Side-chain replacements in a minibinder against 3-deoxy-manno-octulosonate-8-phosphatase

A helical phenylalanine, with a tyrosine and lysines nearby, marks the site considered here on 3-deoxy-manno-octulosonate-8-phosphatase from unclassified Candidatus Dadabacteria. The binder is a helical protein of 75 residues. All structures and binding outcomes below are computational predictions, and none has been checked by experiment.

Target sequence, possibly one domain of the enzyme: MIQKLRTDLVLKLSPIKLLIINADGLLTENQTAYDFQNQSFSNGQGVKDLKKLNVESIAISSKKSEALSSILNRLGIELLYQSVFQKEYLYTKLKFEHSVSDREIAYIGGELSDLSIINQVSFPVAPADAALEVKTKSYYVTYGSGENAVREVAELILKAKNHPNGFSK

Starting binder sequence: SEAERELREFADELYRPGSPVWKLILKAGPFARRQGMSLESQLAFLQQLLGERADDPEYAEAARLVAELRREERQ

The two are predicted to dock like this:
């Protein structure tokens, strides 16, 4: 059975060239251990496949952590910005460096501090356990948390780019 | 606009045309303006971009001069 992708998601996701992930509160050792013990991590198409479709994935964090680097390496995310204190500056810098507009960016973030970027990007995403105001301002709320939230969004982008007209007969 | 002219004059007067510092100033300034940023925000963005490259003395000097422009703009 072929799964149909929502038409509005195809329109929002087809132009995406950059996936930005706020790892704070999302990619933690506790969540990773939980996902691993419950065999809930996905073996489907992932972040690594996004790069084949010219979609770069970038993680940002206010912290500096070797555990985060290990998680990101496993996910195939090679671009990490740590000790980020000015997310708006970094957002502007990433747009400049990658030559992308707000329309071409998907942003995953669950914190109140993400709202300034969430209000700018074309596809703001809140993880399932995000703050209520963040969920309310986001275009999409994932079913999962942690690495599963990242995988969920990556799969949506892959589907949209592989089926630009959505589901056809 | 007036801010774009000022940044161009700044780059042209102080740096060799075609040099990396000159190119960065002339690329980043108009970009920040096209994002709808205020002049203060444009200069702040440029200052931080230049400051990240401050291992090179020419970039460090450029960052300091942009900081001076920011102080003048605030007055």
């Amino acid at each position: 059975m072929i799964q149909k992708l929502r038409t509005d998601l195809v329109l929002k996701l087809s132009p995406i060239k950059l996936l930005i992930i706020n790892a704070d509160g999302l990619l933690t050792e506790n969540q990773t251990a939980y996902d691993f013990q419950n065999q809930s991590f996905s073996n489907g198409q992932g972040v690594k496949d996004l790069k084949k479709l010219n979609v770069e994935s970038i993680a940002i964090s206010s912290k500096k952590s070797e555990a985060l680097s290990s998680i990101l390496n496993r996910l195939g995310i090679e671009l990490l910005y740590q000790s980020v204190f000015q997310k708006e500056y970094l957002y502007t810098k990433l747009k400049f460096e990658h030559s992308v507009s707000d329309r071409e960016i998907a942003y995953i973030g669950g914190e109140l501090s993400d709202l300034s970027i969430i209000n700018q990007v074309s596809f703001p995403v809140a993880p399932a356990d995000a703050a209520l105001e963040v969920k309310t301002k986001s275009y999409y709320v994932t079913y999962g948390s942690g690495e599963n939230a990242v995988r969920e969004v990556a799969e949506l982008i892959l589907k949209a780019k592989n089926h630009p007209n959505g589901f056809s007969k | 606009s007036e801010a774009e002219r000022e940044l161009r004059e700044f780059a042209d007067e102080l740096y060799r045309p075609g040099s990396p510092v000159w190119k960065l100033i002339l690329k980043a300034g108009p970009f920040a303006r096209r994002q709808g940023m205020s002049l203060e925000s444009q200069l702040a963005f440029l200052q931080q971009l230049l400051g990240e490259r401050a291992d090179d003395p020419e970039y460090a000097e450029a960052a300091r001069l942009v900081a001076e422009l920011r102080r003048e703009e605030r007055q």

The phenylalanine is the target's Phe96. In the starting model it meets Leu24, Lys27, Ala28 and Phe31 from the binder's second helix, and Phe45 and Leu49 from the third. Each trial alters the template, meaning the best design so far, and is compared with it.

Trial 1 puts leucine in place of the binder's Met37, a loop residue resting against the target's Thr92. Predicted binding is essentially unchanged. Leucine makes no lasting contact with the target, which suggests that the methionine's contact contributes little. The template keeps Met37.

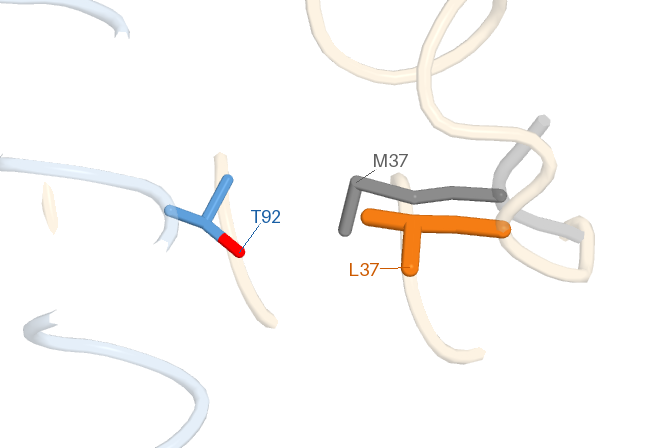
Leucine in place of Met37 near target Thr92, with the old side chain gray, the new one orange and the target's residues blue. Dashes in these pictures mark polar contacts in a single prediction; the description keeps to bonds found in a majority of the models.

Trial 2 places tyrosine at the binder's Phe45, whose ring in the third helix lies against the target's Tyr89, Thr92, Lys93 and Phe96. The replacement is predicted to diminish binding greatly and is discarded. No reliable bound arrangement emerges. Tyrosine adds only a hydroxyl, so this spot may lack either the room or a hydrogen-bond partner for it.

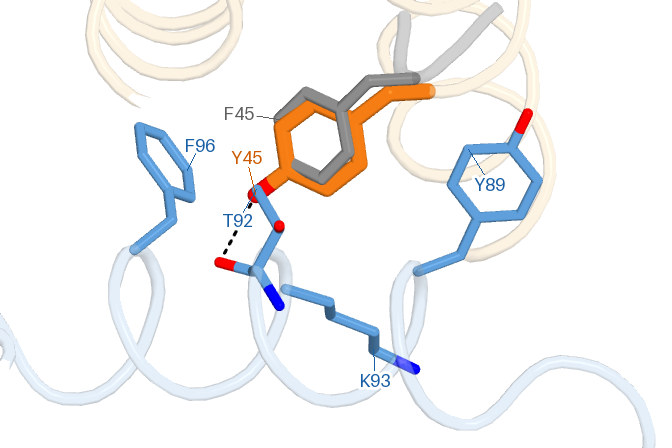
Tyrosine in place of Phe45, with target Tyr89, Thr92, Lys93 and Phe96.

In trial 3, glutamate stands in for the binder's Phe31, which contacts the target's Lys95 and Phe96 from the second helix. Predicted binding is sharply reduced, and Phe31 stays. The model cannot place the variant with confidence. Although glutamate could in principle pair with the lysine, that apparently does not compensate for losing the phenyl ring.

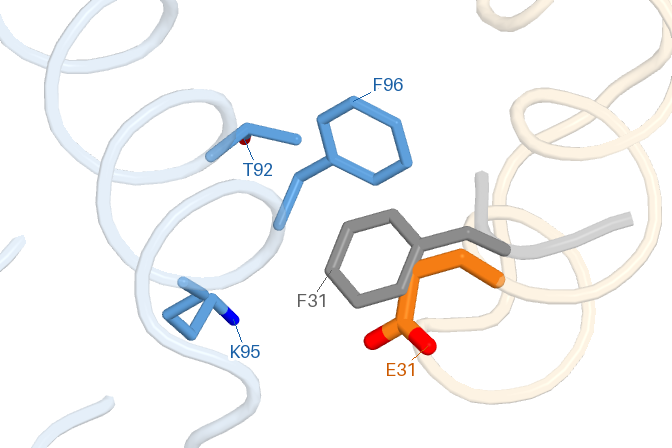
Glutamate in place of Phe31, overlaid on the template's pose, with target Thr92, Lys95 and Phe96.

Trial 4 tries methionine in place of the same Phe31, next to target Lys95 and Phe96. This is predicted to diminish binding by a wide margin and is not kept. The pose is again uncertain. Methionine is hydrophobic but flexible, so the position probably needs the shape of a flat, rigid ring as well as nonpolar character.

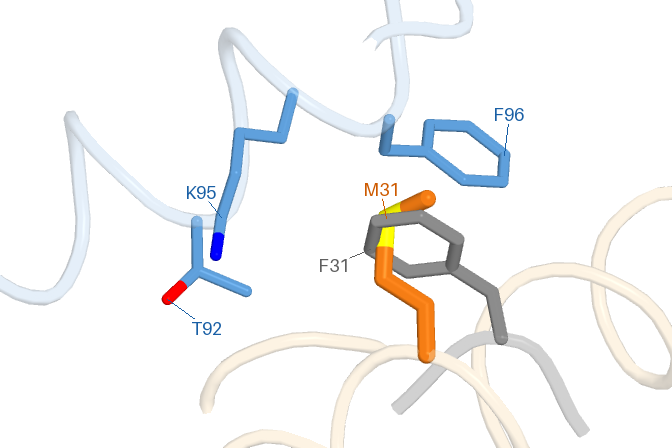
Methionine in place of Phe31, with target Thr92, Lys95 and Phe96.

Methionine takes the place of the binder's Phe45 in trial 5, removing the ring that meets target Tyr89, Thr92, Lys93 and Phe96. Predicted binding is greatly reduced, so the template stands. No dependable complex is obtained. Taken with the tyrosine result, this suggests a close fit to phenylalanine that a slimmer chain cannot reproduce.

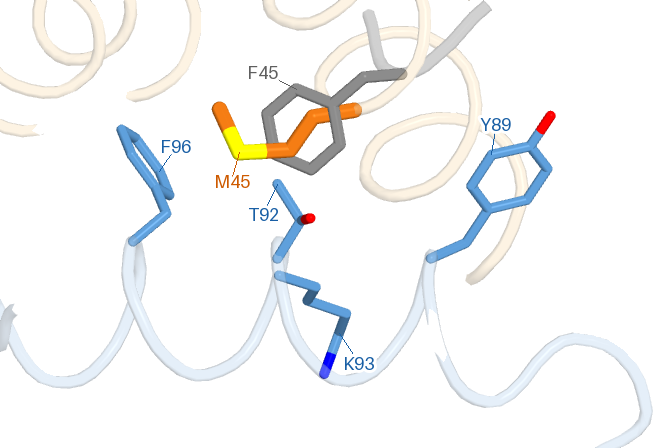
Methionine in place of Phe45, with target Tyr89, Thr92, Lys93 and Phe96.

Trial 6 introduces threonine in place of the binder's Gln48, a third-helix residue that hydrogen-bonds to the target's Gln86 and leans on Tyr89. Predicted binding is reduced, and the replacement is dropped. The variant's position on the target is unresolved. Threonine branches at its first side-chain carbon, a shape that helices tend to disfavor and that may sit poorly against Tyr89.

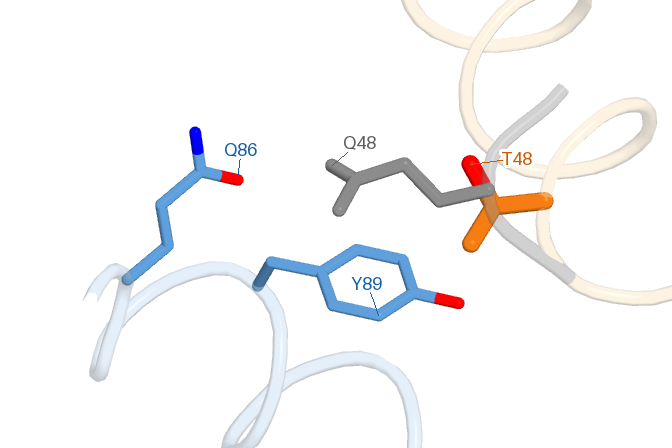
Threonine in place of Gln48, with target Gln86 and Tyr89.

Trial 7 has isoleucine in place of the binder's Leu49, which touches the target's Lys93 and Phe96 from the third helix. The exchange is predicted to diminish binding severely, and leucine is retained. There is no trustworthy pose to inspect. Because the two residues are isomers, the likely cause is shape, with isoleucine carrying its branch closer to the backbone.

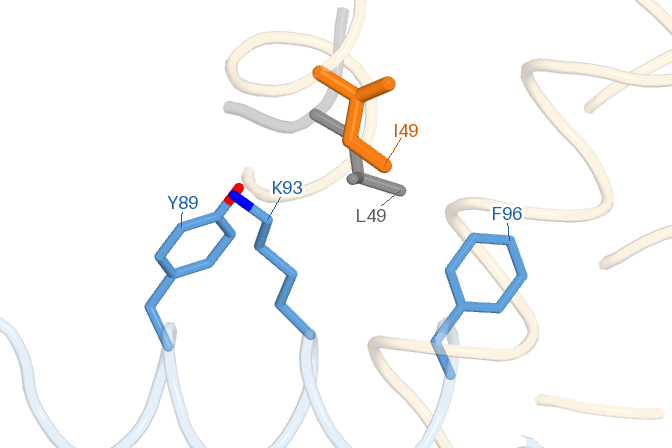
Isoleucine in place of Leu49, overlaid on the template's pose, with target Tyr89, Lys93 and Phe96.

Trial 8 combines isoleucine in place of the binder's Gln48 with serine in place of its Glu52. The glutamine contacts target Gln86 and Tyr89. The glutamate, a helical turn away, lies against Tyr89 and Lys93, forming a hydrogen bond with the first and a salt bridge with the second. Predicted binding is much reduced, and neither replacement is kept. The binder has no settled placement. Branching near the backbone at 48 or loss of charge at 52 could be responsible, and this trial cannot separate them.

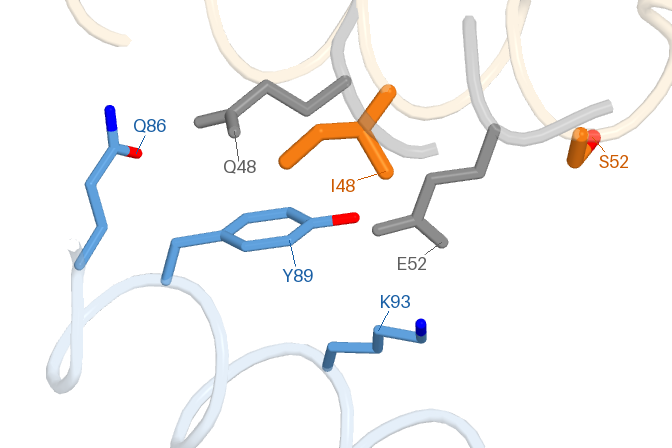
Isoleucine in place of Gln48 and serine in place of Glu52, overlaid on the template's pose, with target Gln86, Tyr89 and Lys93.

Trial 9 sets tyrosine in place of the binder's Phe31, the neighbor of target Lys95 and Phe96. Predicted binding is strongly reduced, and the template remains as it is. The model finds no convincing way to dock the variant. Aromatic character is evidently insufficient, perhaps because the hydroxyl crowds the target or is costly to bury.

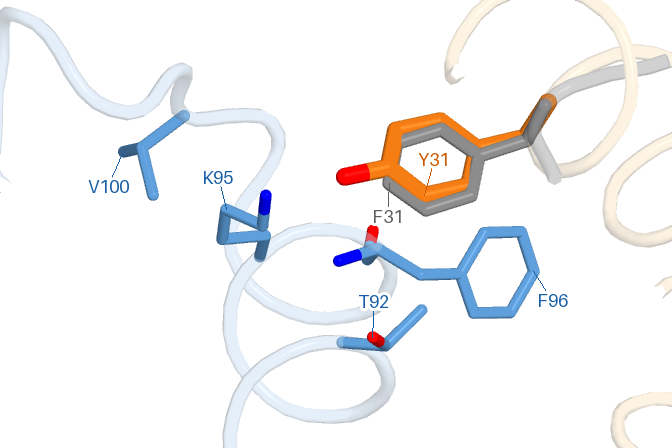
Tyrosine in place of Phe31, with target Thr92, Lys95, Phe96 and Val100.

In trial 10, asparagine replaces the binder's Gln48, shortening the amide side chain that reaches target Gln86 and Tyr89. Predicted binding is about the same, so Gln48 stays. Asparagine keeps the Tyr89 contact but loses the hydrogen bond to Gln86. That bond therefore seems dispensable, and threonine's poorer showing more likely reflects its shape.

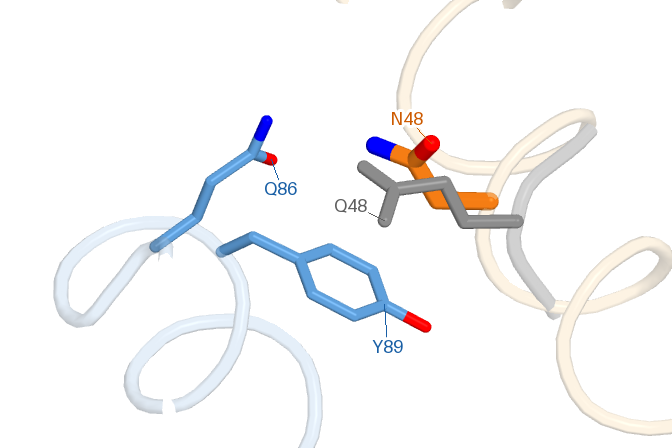
Asparagine in place of Gln48, with target Gln86 and Tyr89.

Trial 11 puts methionine in place of the binder's Glu52, the hydrogen-bond partner of target Tyr89 and salt-bridge partner of Lys93. It is predicted to diminish binding substantially and is set aside. The bound geometry is uncertain. Methionine has a similar length but no charge, which points to the carboxylate as the important feature.

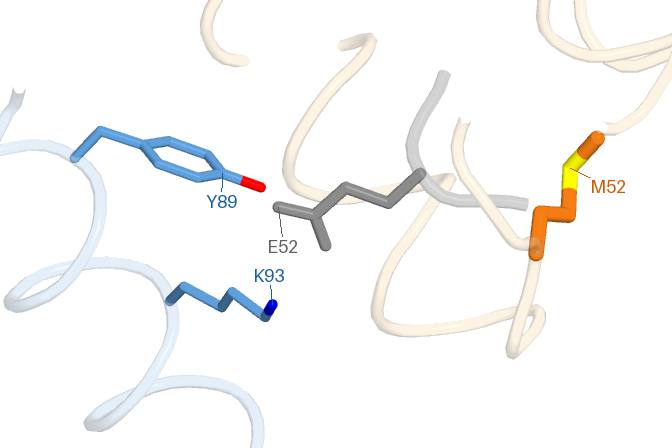
Methionine in place of Glu52, overlaid on the template's pose, with target Tyr89 and Lys93.

Trial 12 introduces tyrosine in place of the binder's Arg53, a third-helix residue with no persistent target contact. Predicted binding is improved, and this variant becomes the template. The tyrosine makes no stable contact either, so the contacts do not explain the gain. Removing a positive charge near a lysine-bearing surface is one possible contribution.

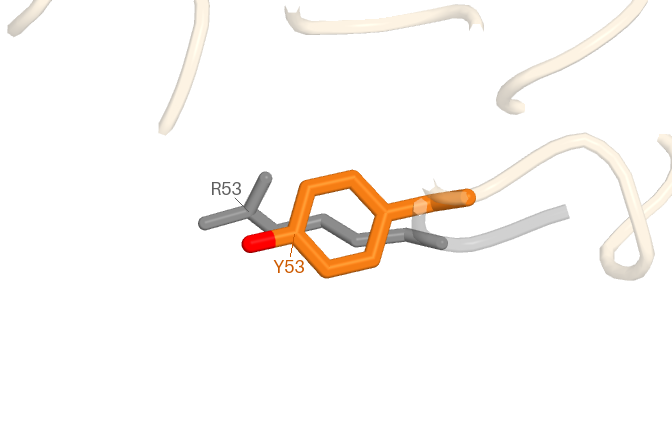
Tyrosine in place of Arg53, with no target residue close enough to be drawn.

Trial 13 tests leucine in place of the binder's Glu52, which still engages target Tyr89 and Lys93. Predicted binding is heavily reduced, and the replacement is rejected. No credible pose results. Like methionine, leucine offers nonpolar surface but can form neither the hydrogen bond nor the salt bridge, the probable reason for the loss.

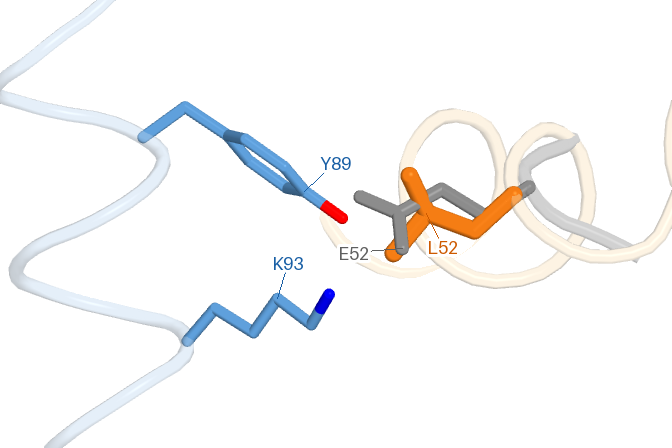
Leucine in place of Glu52, overlaid on the template's pose, with target Tyr89 and Lys93.

Trial 14 puts aspartate in place of the same Glu52, bound to target Tyr89 and Lys93. This is predicted to boost binding, and Asp52 joins Tyr53 in the template. Aspartate preserves the hydrogen bond and close contact with Tyr89 and the salt bridge with Lys93, though it no longer nestles against that lysine. Elsewhere, the binder's Phe31 reaches target Thr92, its Leu49 backbone hydrogen-bonds to Tyr89, and its Tyr53 hydrogen-bonds to Glu97. The shorter acid may let the binder settle closer while keeping the charge pair.

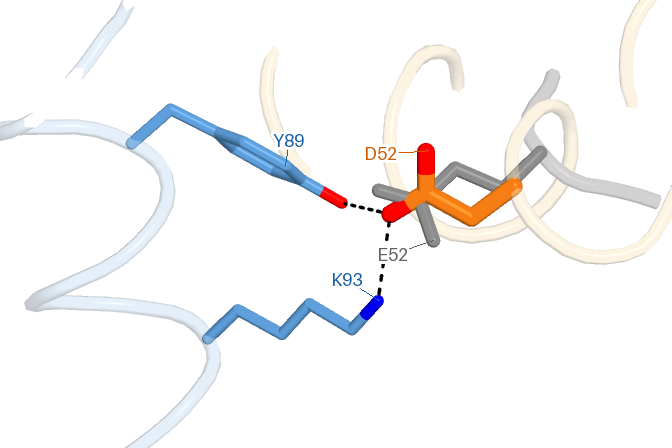
Aspartate in place of Glu52, with target Tyr89 and Lys93.

In trial 15, alanine replaces the binder's Arg64, which lies in the fourth helix and has no regular contact with the target. Predicted binding is effectively unchanged, and Arg64 is kept. Alanine also stays clear of the target, consistent with a position outside the interface.

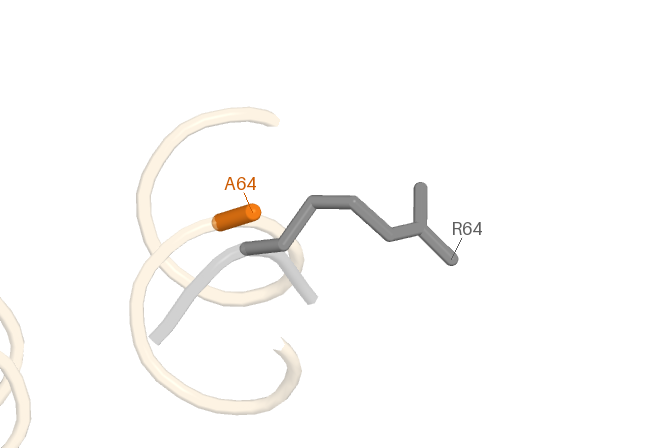
Alanine in place of Arg64, with no target residue near enough to show.

Trial 16 places glutamate at the binder's Leu14, a first-helix residue that does not consistently touch the target. Predicted binding is much as before, and the template keeps leucine. The glutamate finds no target partner, so added negative charge here appears to offer nothing.

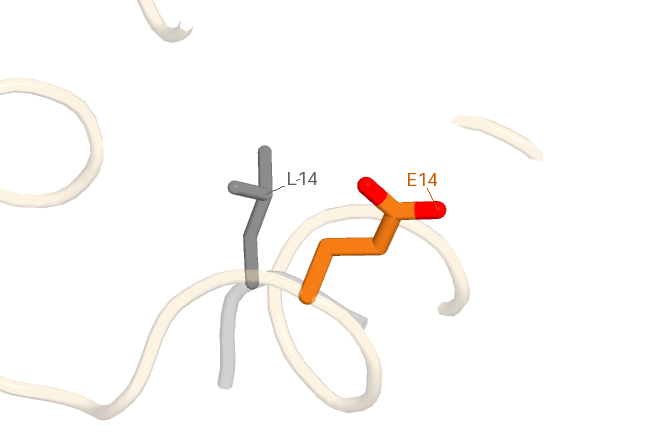
Glutamate in place of Leu14, with no target residue within drawing range.

Trial 17 pairs glutamate in place of the binder's Gln35 with methionine in place of its Gln42. Gln35, in the second helix, hydrogen-bonds to the target's Lys95, while Gln42, in the third, has no lasting target contact. Together they are predicted to boost binding, and both enter the template. Glu35 forms a salt bridge with Lys95, although it also lies near the like charge of target Asp102, and Met42 stays out of steady contact. The binder's Lys27 gains hydrogen bonds to target Ser99 and the Phe96 backbone, while its Ala28 loses touch with Phe96. The salt bridge is a plausible source of the gain, but neither replacement is tested alone.

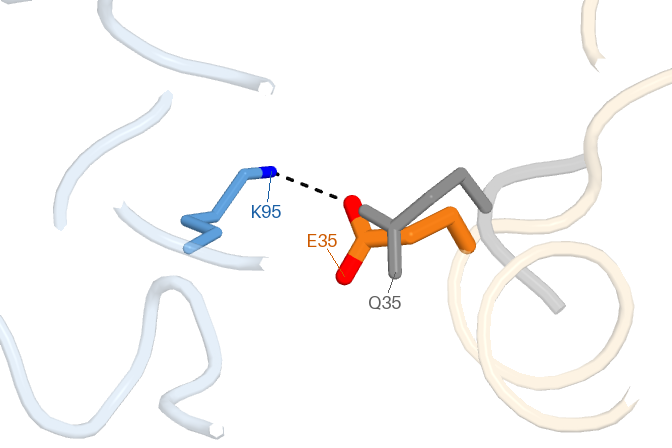
Glutamate in place of Gln35, with target Lys95.

The best design overall is the product of trial 17, carrying Glu35, Met42, Asp52 and Tyr53. Its predicted binding is greatly improved over the start, and its interface is modelled with confidence. In that model the binder's Arg34 also hydrogen-bonds to the backbone of target Val100 and rests against Ser101.

Final binder sequence: SEAERELREFADELYRPGSPVWKLILKAGPFARREGMSLESMLAFLQQLLGDYADDPEYAEAARLVAELRREERQ

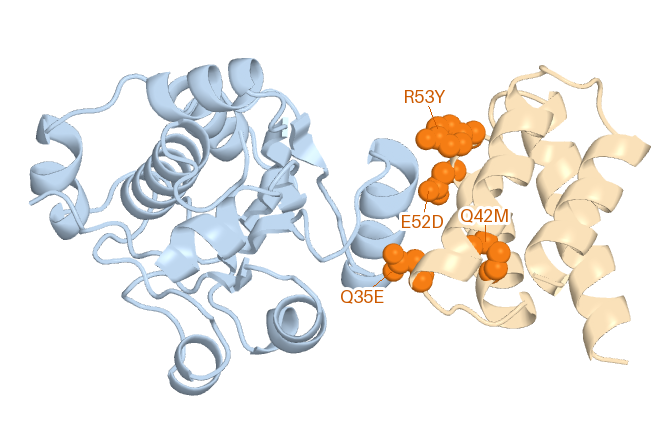
The whole final complex, with the target pale blue, the binder pale orange and side chains that differ from the start as orange spheres.

For this target, the predictions favor a closely fitted nonpolar center around Phe96, with phenylalanine at binder positions 31 and 45 and leucine at 49. Leu24 and Lys27 also border Phe96 but are untested. At the edges, the predictions favor acids facing the target's lysines: above all at 52, preferably aspartate, for Lys93 and Tyr89, and more tentatively glutamate at 35 for Lys95. Tyrosine is preferred to arginine at 53, where it can reach Glu97, and either glutamine or asparagine serves at 48 against Tyr89. The replacements tried at 14, 37 and 64 make little predicted difference.

The choices to avoid, by the same predictions, are tyrosine or methionine at either phenylalanine position, glutamate at 31, an uncharged residue at 52, and side chains that branch next to the backbone at 48 or 49. At the center of this site, even a chemically conservative replacement carries a large predicted cost.